# Designing a nanobody against an ArsR-type helix-turn-helix protein

The target is an HTH arsR-type domain-containing protein from Armatimonadota, possibly a single domain of it: MNDIVLLGKALSDPTRVRILHALLHSDLCVCEMVDALELGQSTLSAHLQTIRQAGIVETSRRHKMVSYSLAEEARQLIAPIFRLSEPALSADHRLTRDCSRIQERLGLRSHGQCIYGPGQLDRGEDTKK

The starting binder is a nanobody (VHH): QVQLQESGGGLVQPGGSLRLSCAASGSTLITYIAGWYRQTPGNQRELVATIASNGDTEYADSLKGRFTISRENAENTVYLQMNSLKPEDTAIYYCKYLMRDPNYRFYNYWGQGTQVTVSS

Co-folded model of the target and the binder:
């Protein structure tokens, strides 16, 4: 019972939907999520805490960077929800922009590892709302 | 198995035009974003242009206005029209497809690359 309620909470916010959509693409470092989703780090951390309470992400440390991934069991629960919400998701301009920026960050990895921190890419001034 | 068929590269004089194409076949996956990157020796691949399934486009700032990306939905083909070509546009051009399966797993496919040479 509690796990399904916490999953519902994780999904009940547009920003958390964006974070989960991004994590369906790949494991991501915090710096990659801040940059790709154009969120402030404190805003991202608060949303990540809510997602973690649902027990649907795992964390690991790589080169002093924290990486987030969806547990395989959680993917099995989340992916069908996103699939059933097409075509609205594929038409969404924000999710499309998120995806494009995620792909740019993934292309900048070295040996599969995140090597650029927040603000190390020359893209623009403000990644916060 | 996804196959990418690139064409349209070659040798052209400065100020000339080329049209690159890249057709994806052999896949039941859904195309999410497709586009073009280019690479010169000793440098990283750089973005040229992308087009998403919803029609959104993105261009490298330095190329905006000279290059136009488009797609043909029925053929799963992406095109890059390159006008006013300069010697600094000489590179290997790679098409890239980002595709998705029904379980929201994402897959990147790269073309083998086509040479574009702009020389007087």
């Amino acid at each position: 019972m509690n796990d399904i309620v916490l999953l519902g909470k994780a999904l009940s916010d547009p920003t958390r939907v964006r974070i989960l959509h991004a994590l369906l693409h790949s494991d991501l470092c915090v710096c990659e999520m801040v940059d790709a989703l154009e969120l402030g780090q404190s805003t991202l951390s608060a949303h990540l805490q809510t997602i973690r309470q649902a027990g649907i992400v795992e964390t690991s440390r790589r080169h002093k960077m924290v990486s987030y991934s969806l547990a395989e069991e959680a993917r099995q629960l989340i992916a069908p929800i996103f699939r059933l919400s097409e075509p609205a998701l594929s038409a969404d301009h924000r999710l499309t922009r998120d995806c494009s920026r995620i792909q740019e960050r993934l292309g900048l990895r070295s040996h599969g590892q995140c090597i650029y921190g927040p603000g190390q890419l020359d893209r623009g001034e403000d990644t916060k709302k | 198995q996804v196959q990418l068929q690139e064409s349209g590269g070659g040798l052209v004089q400065p100020g000339g035009s080329l049209r690159l194409s890249c057709a994806a076949s052999g896949s039941t996956l859904i195309t999410y974003i497709a586009g073009w990157y280019r690479q010169t020796p000793g440098n990283q691949r750089e973005l040229v242009a992308t087009i998403a399934s919803n029609g959104d486009t993105e261009y490298a700032d330095s190329l905006k206005g000279r290059f136009t990306i488009s797609r043909e939905n029925a053929e799963n083909t992406v095109y890059l029209q390159m006008n006013s070509l300069k010697p600094e546009d000489t590179a290997i051009y790679y098409c890239k497809y980002l595709m998705r399966d029904p379980n929201y797993r994402f897959y990147n496919y790269w073309g083998q690359g086509t040479q574009v040479t702009v020389s007087s």

The site is mostly helical, taking in target H21, L24 and H25 and a stretch from E72 to R109. Residues are numbered sequentially along each chain, not by an antibody scheme. All structures and binding changes here are computed, and none has been checked by experiment.

Each variant is made from the current lead, initially the starting nanobody, and compared with it. Substitutions are always in the binder.

## 1. K96→Q + L98→I

What happens when CDR3 gives up a positive charge and reshapes a nearby hydrophobic side chain?

Prediction: The pair is expected to hurt. K96 hydrogen-bonds to target Q103, which Q96 only grazes. I98 keeps leucine's contact with Q103 and adds target C99. The binder shifts, making new contacts but losing hydrogen bonds to target H21 and S100. Neither substitution can be blamed alone.

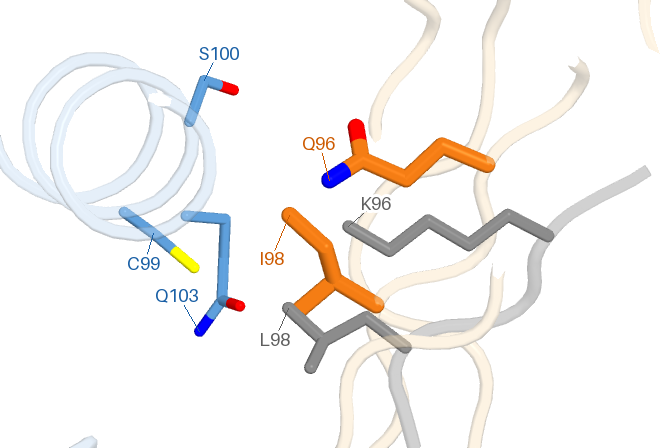
K96→Q + L98→I beside target C99, S100 and Q103, with old side chains gray, new ones orange and target residues blue. Only one of the repeated predictions is pictured each time, with dashes for its possible hydrogen bonds; the text goes by what most predictions agree on, which may be fewer bonds.

## 2. D56→L

Can leucine stand in for this CDR2 aspartate?

Prediction: Predicted binding is reduced. D56 hydrogen-bonds to target H93 and rests against both H93 and T96. Leucine keeps only the T96 contact. It cannot accept a side-chain hydrogen bond, so losing the histidine is the likely cost.

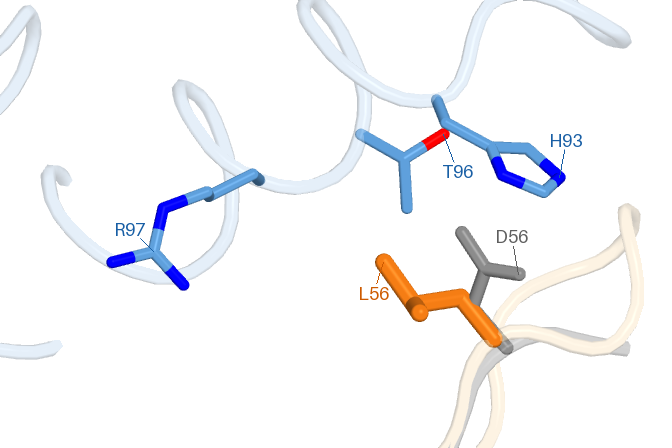
D56→L with target H93, T96 and R97.

## 3. D56→S

How does a small polar residue fare in the same place?

Prediction: Serine is predicted to be strongly deleterious. No reliable bound arrangement emerges, so its contacts cannot be read. Serine is shorter and uncharged, which suggests that aspartate's reach or charge matters near target H93 and that polarity alone is insufficient.

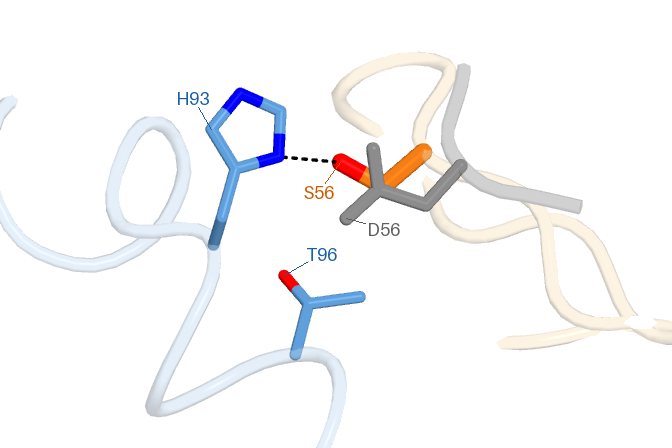
D56→S with target H93 and T96.

## 4. N103→V

What does a branched, nonpolar residue do at this CDR3 position?

Prediction: It is expected to hurt badly, and the complex can no longer be modelled with confidence. N103 only brushes target R75 and A79, so contacts do not explain the loss. Asparagine may allow a loop shape that valine disfavors.

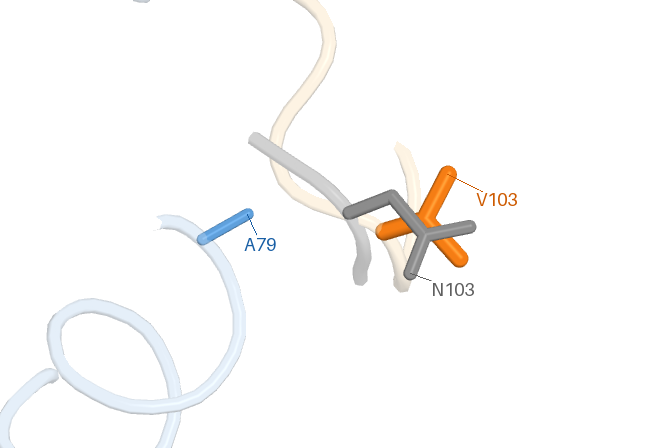
N103→V with target A79.

## 5. P102→Y

Does it matter if the neighboring proline becomes aromatic?

Prediction: The substitution is predicted to be neutral, and the current lead stays. Both residues hydrogen-bond to target R83 through the backbone, which may explain the tolerance. Tyrosine also lies against R83, with no evident benefit.

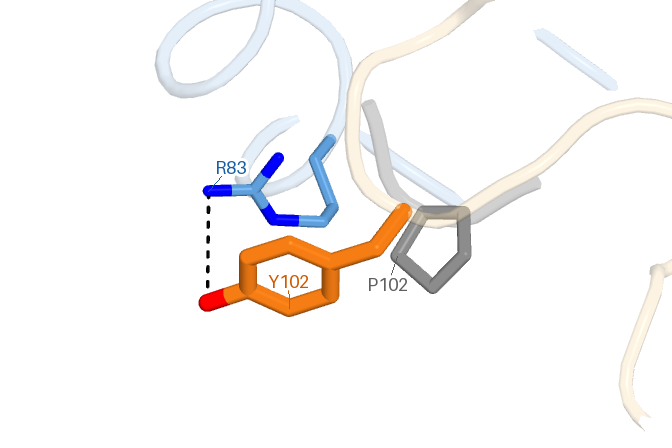
P102→Y with target R83.

## 6. R105→D

Binder R105 in CDR3 sits near both an acidic and a basic target residue. What if its charge is reversed?

Prediction: Predicted binding is reduced. Arginine forms a salt bridge with target E72 while lying close to the like-charged R75. Aspartate pairs with R75 instead, and the binder shifts, adding contacts at target S100, E104 and L108. These apparently do not repay the lost bridge or altered fit.

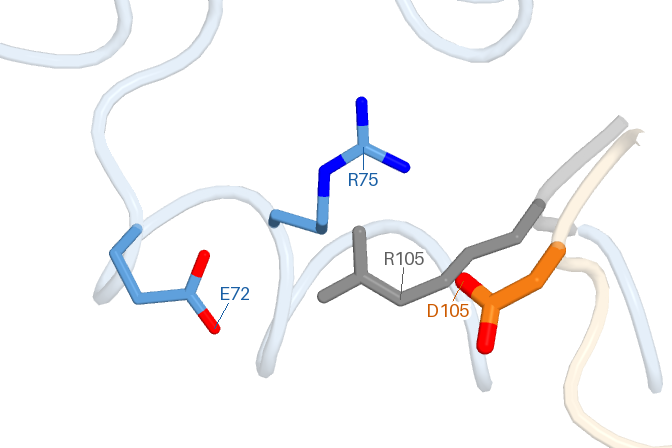
R105→D with target E72 and R75.

## 7. Y104→W

How does the target take a larger aromatic ring in CDR3?

Prediction: Tryptophan is predicted to be beneficial, and this variant becomes the current lead. Y104 contacts target L24, F82 and R83 and hydrogen-bonds to E86. W104 gives up R83 and E86, keeps L24, F82 and a backbone hydrogen bond to R75, and reaches H21 and L89. The broader ring probably covers this largely hydrophobic patch better.

Elsewhere, binder N54 and N103 gain hydrogen bonds to the target's A91 backbone and R83, respectively, while binder E58 loses its bond to target S100.

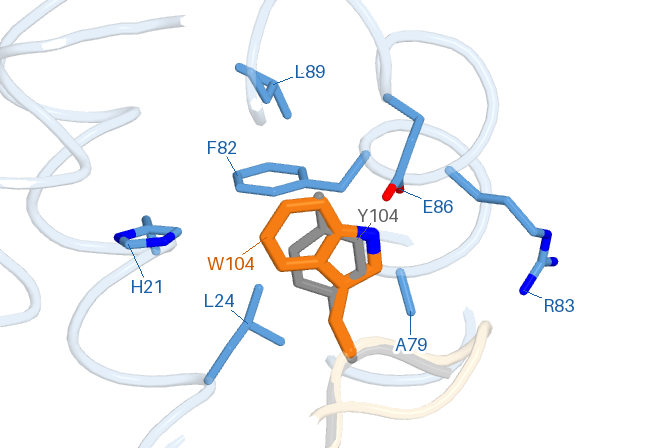
Y104→W with target H21, L24, A79, F82, R83, E86 and L89.

## 8. F106→I

Would an aliphatic side chain serve in place of this CDR3 phenylalanine?

Prediction: Predicted binding is sharply reduced. F106 lies against target L24 and H25, whereas isoleucine touches only H25. Binder Y32 switches its hydrogen bond from target H21 to H25, and contacts with target C99 and R83 are lost. The flat ring seems to hold this region in register.

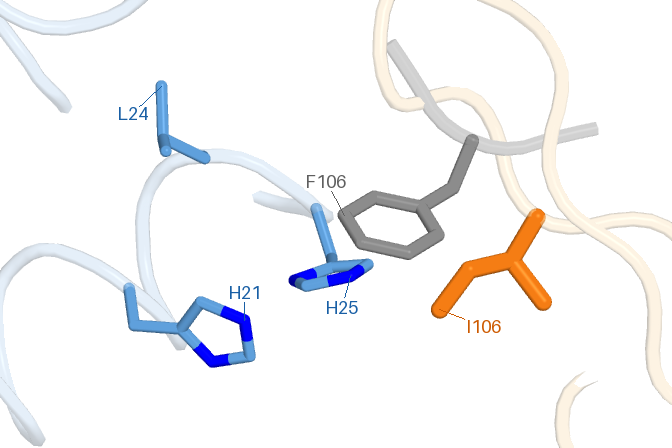
F106→I with target H21, L24 and H25.

## 9. A52→S

What follows from adding a hydroxyl at this CDR2 position?

Prediction: The substitution is expected to hurt. Alanine scarcely reaches target T96, while serine sits against it without gaining a hydrogen bond. An unpartnered hydroxyl in a tight space could account for the cost.

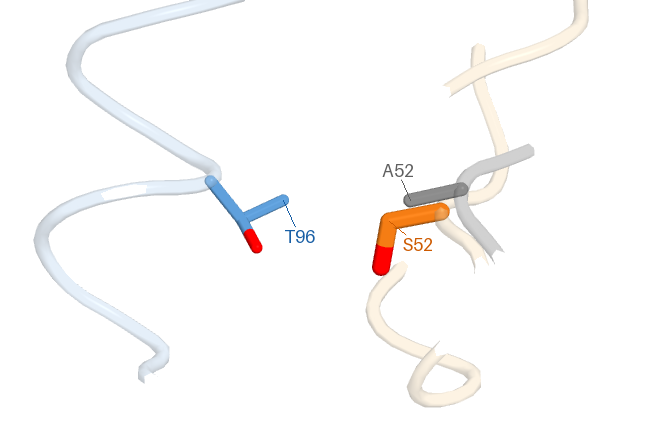
A52→S with target T96.

## 10. S53→E

How does a long acidic side chain behave one position along?

Prediction: It is predicted to be deleterious. S53 lightly touches target S90, while glutamate comes near target E86, where repulsion is plausible. Binder P102 gains contact with target R83, but W104 loses target L24 and N108 loses its hydrogen bond to target Q103.

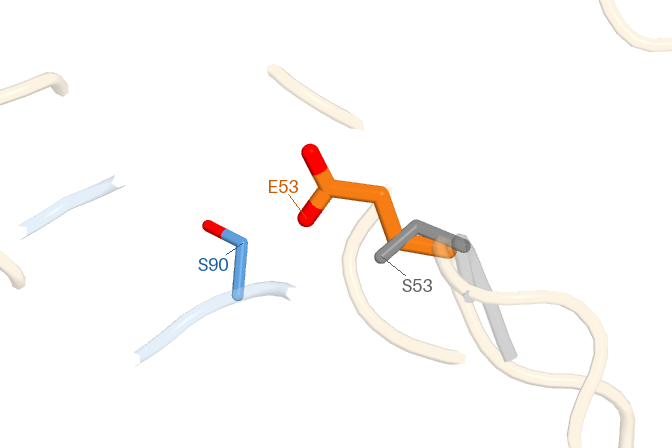
S53→E with target S90.

## 11. W104→Y + R105→Y

What do adjacent tyrosines make of this part of CDR3?

Prediction: Predicted binding is reduced. Y104 regains its hydrogen bond to target E86 but lacks tryptophan's contacts with H21 and L89. Y105 hydrogen-bonds to target E72 and rests on R75 without arginine's like charge. The bonds gained by binder N54 and N103 in variant 7 disappear. That variant suggests removing tryptophan contributes, while the effect of Y105 is not isolated.

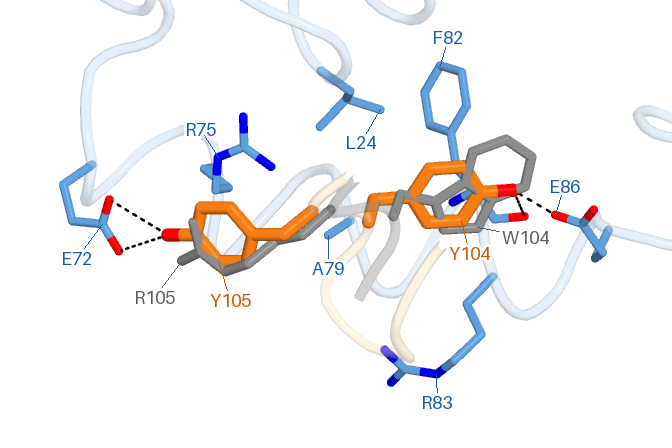
W104→Y + R105→Y with target L24, E72, R75, A79, F82, R83 and E86.

## 12. R105→E

In the current lead, binder R105 leans on target R75 with no steady bridge to E72. How does glutamate compare?

Prediction: Glutamate is expected to hurt. It forms a salt bridge with target R75, but binder P102 and N108 lose hydrogen bonds to target R83 and Q103, and N54 loses contact with target A91. As with aspartate, a local charge match seems not to outweigh the wider changes.

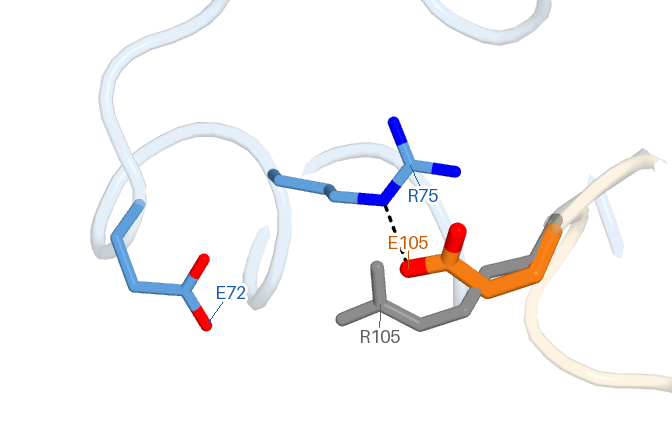
R105→E with target E72 and R75.

## 13. D56→S + E58→Q

What if both of these CDR2 acids become uncharged?

Prediction: The pair is predicted to be severely deleterious, with no dependable model of the complex. In the current lead, D56 hydrogen-bonds to target H93, while E58 only skims target S100. D56→S alone had a similar effect on the starting design, so it may suffice here, leaving glutamine's role unknown.

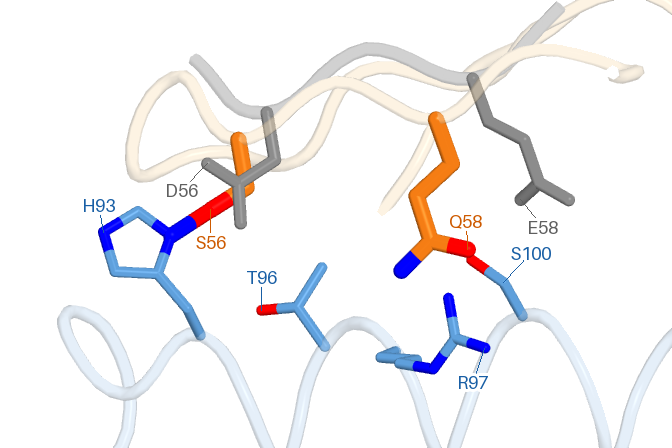
D56→S + E58→Q with target H93, T96, R97 and S100.

## 14. E58→F

What comes of putting an aromatic ring at position 58?

Prediction: Predicted binding is improved, and F58 joins W104 in the current lead. Where glutamate made only glancing contact, phenylalanine lies along target S100, R101 and E104. It probably covers more of the helix while removing a negative charge near E104.

In the framework, binder L47 gains contact with target Q103 and E104, and Q44 hydrogen-bonds to the target's R109 backbone. Binder N54 loses some contact with target A91 and its bond to T96, and W104 leaves target L24.

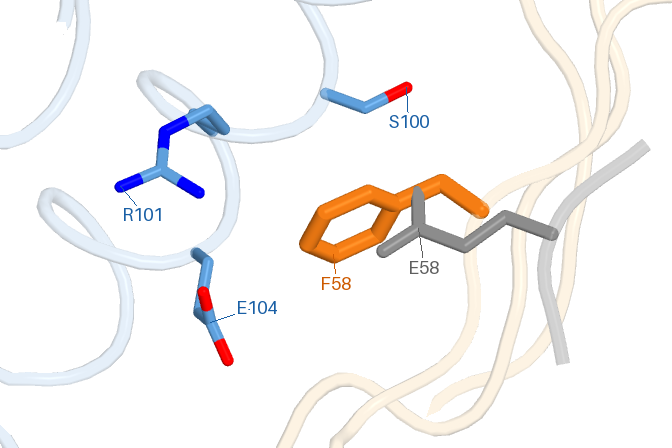
E58→F with target S100, R101 and E104.

## 15. I33→V

Does trimming a carbon from this CDR1 side chain matter?

Prediction: Predicted binding is essentially unchanged, and the current lead keeps isoleucine. Both residues rest against target C99, so the extra carbon appears dispensable.

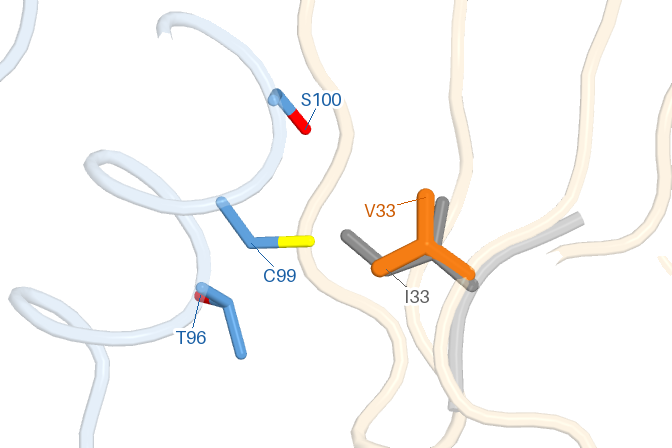
I33→V with target T96, C99 and S100.

## 16. A34→M

What about a longer side chain at the next CDR1 position?

Prediction: Methionine is expected to hurt. Neither residue touches the target consistently, although binder L47 loses contact with target Q103. The effect is presumably indirect, perhaps through crowding within the nanobody.

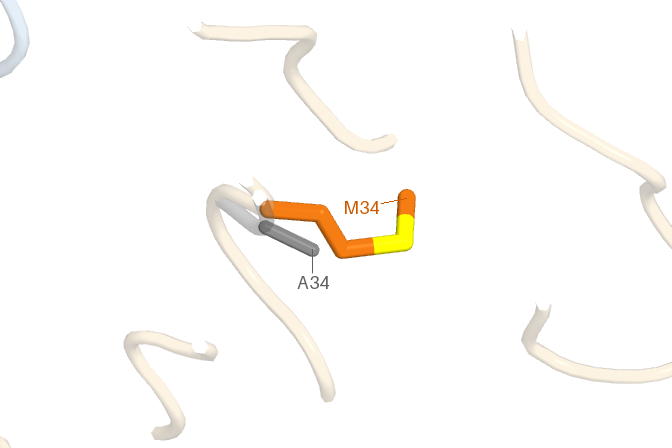
A34→M, with no target residue near enough to draw.

## 17. I33→L + A52→G

What happens with leucine in CDR1 and glycine in CDR2?

Prediction: The pair is predicted to be beneficial, and both substitutions enter the current lead. L33 contacts target C99 as isoleucine did. A52 by now rests against target T96, which glycine hardly reaches. Binder N54 recovers its contact with target A91 and its hydrogen bond to T96, while D56 and Q44 lose bonds to target T96 and R109, respectively.

Glycine may let CDR2 settle closer, which would fit serine's result at 52, but neither substitution is tested alone.

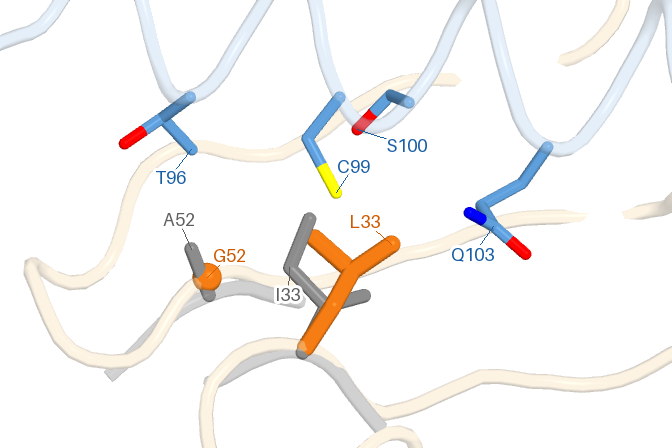
I33→L + A52→G with target T96, C99, S100 and Q103.

## 18. N54→V + F106→S

How does the interface respond when a polar CDR2 residue turns hydrophobic and an aromatic CDR3 residue turns polar?

Prediction: Predicted binding is greatly reduced. N54 hydrogen-bonds to target T96 and the A91 backbone, whereas valine merely touches A91. S106 hydrogen-bonds to target H25 but loses phenylalanine's contact with L24. New contacts at target S90 and R83 evidently do not compensate. The loss of L24 echoes variant 8, though the cost cannot be divided between these substitutions.

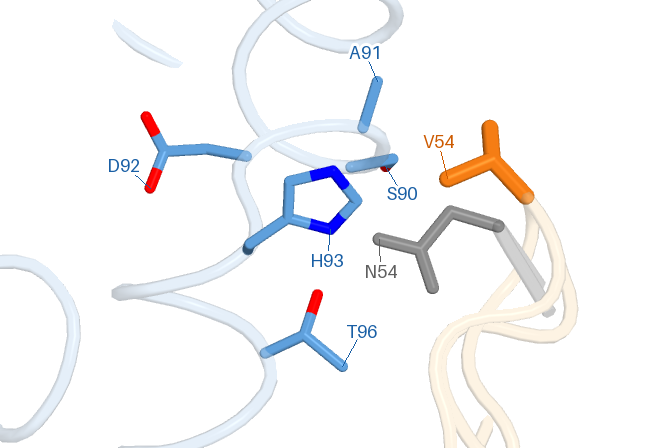
N54→V with target S90, A91, D92, H93 and T96.

## The resulting design

The best design is variant 17, carrying I33→L + A52→G + E58→F + Y104→W. Its interface is modelled confidently, and its predicted binding is far better than that of the start.

Its sequence is: QVQLQESGGGLVQPGGSLRLSCAASGSTLITYLAGWYRQTPGNQRELVATIGSNGDTFYADSLKGRFTISRENAENTVYLQMNSLKPEDTAIYYCKYLMRDPNWRFYNYWGQGTQVTVSS

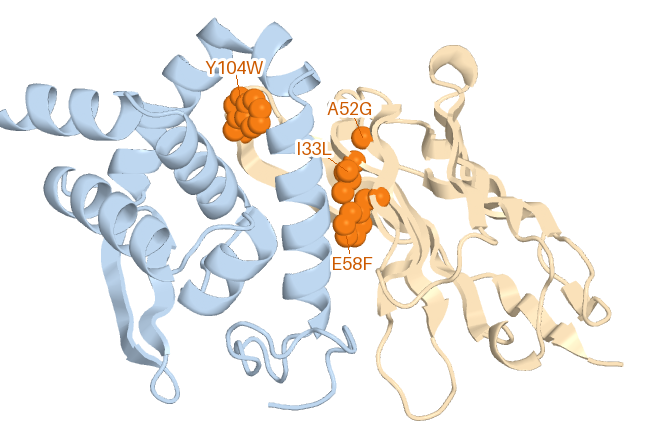
The final complex, with the target pale blue, the binder pale orange and side chains that differ from the start as orange spheres.

## What this target wants

The predictions favor aromatic side chains at three binder positions: tryptophan at 104 against target H21, F82 and L89, phenylalanine at 106 across target L24 and H25, and phenylalanine at 58 along target S100, R101 and E104.

Among polar residues, they favor keeping binder D56 for target H93, N103 near target R83, and R105, which bridges to target E72 in the final model. Binder N54, bonded to target A91 and T96, and K96 and L98 at target Q103 also look worth keeping, though they are changed only in pairs. An aliphatic residue suits binder position 33 against target C99, a very small one appears to suit 52, and 102 tolerates proline or tyrosine.

The predictions disfavor acids at binder positions 53 and 105, serine at 52, leucine or serine at 56, valine at 103, methionine at 34, and losing the ring at 106. A new contact is best judged alongside whatever the rest of the interface gives up.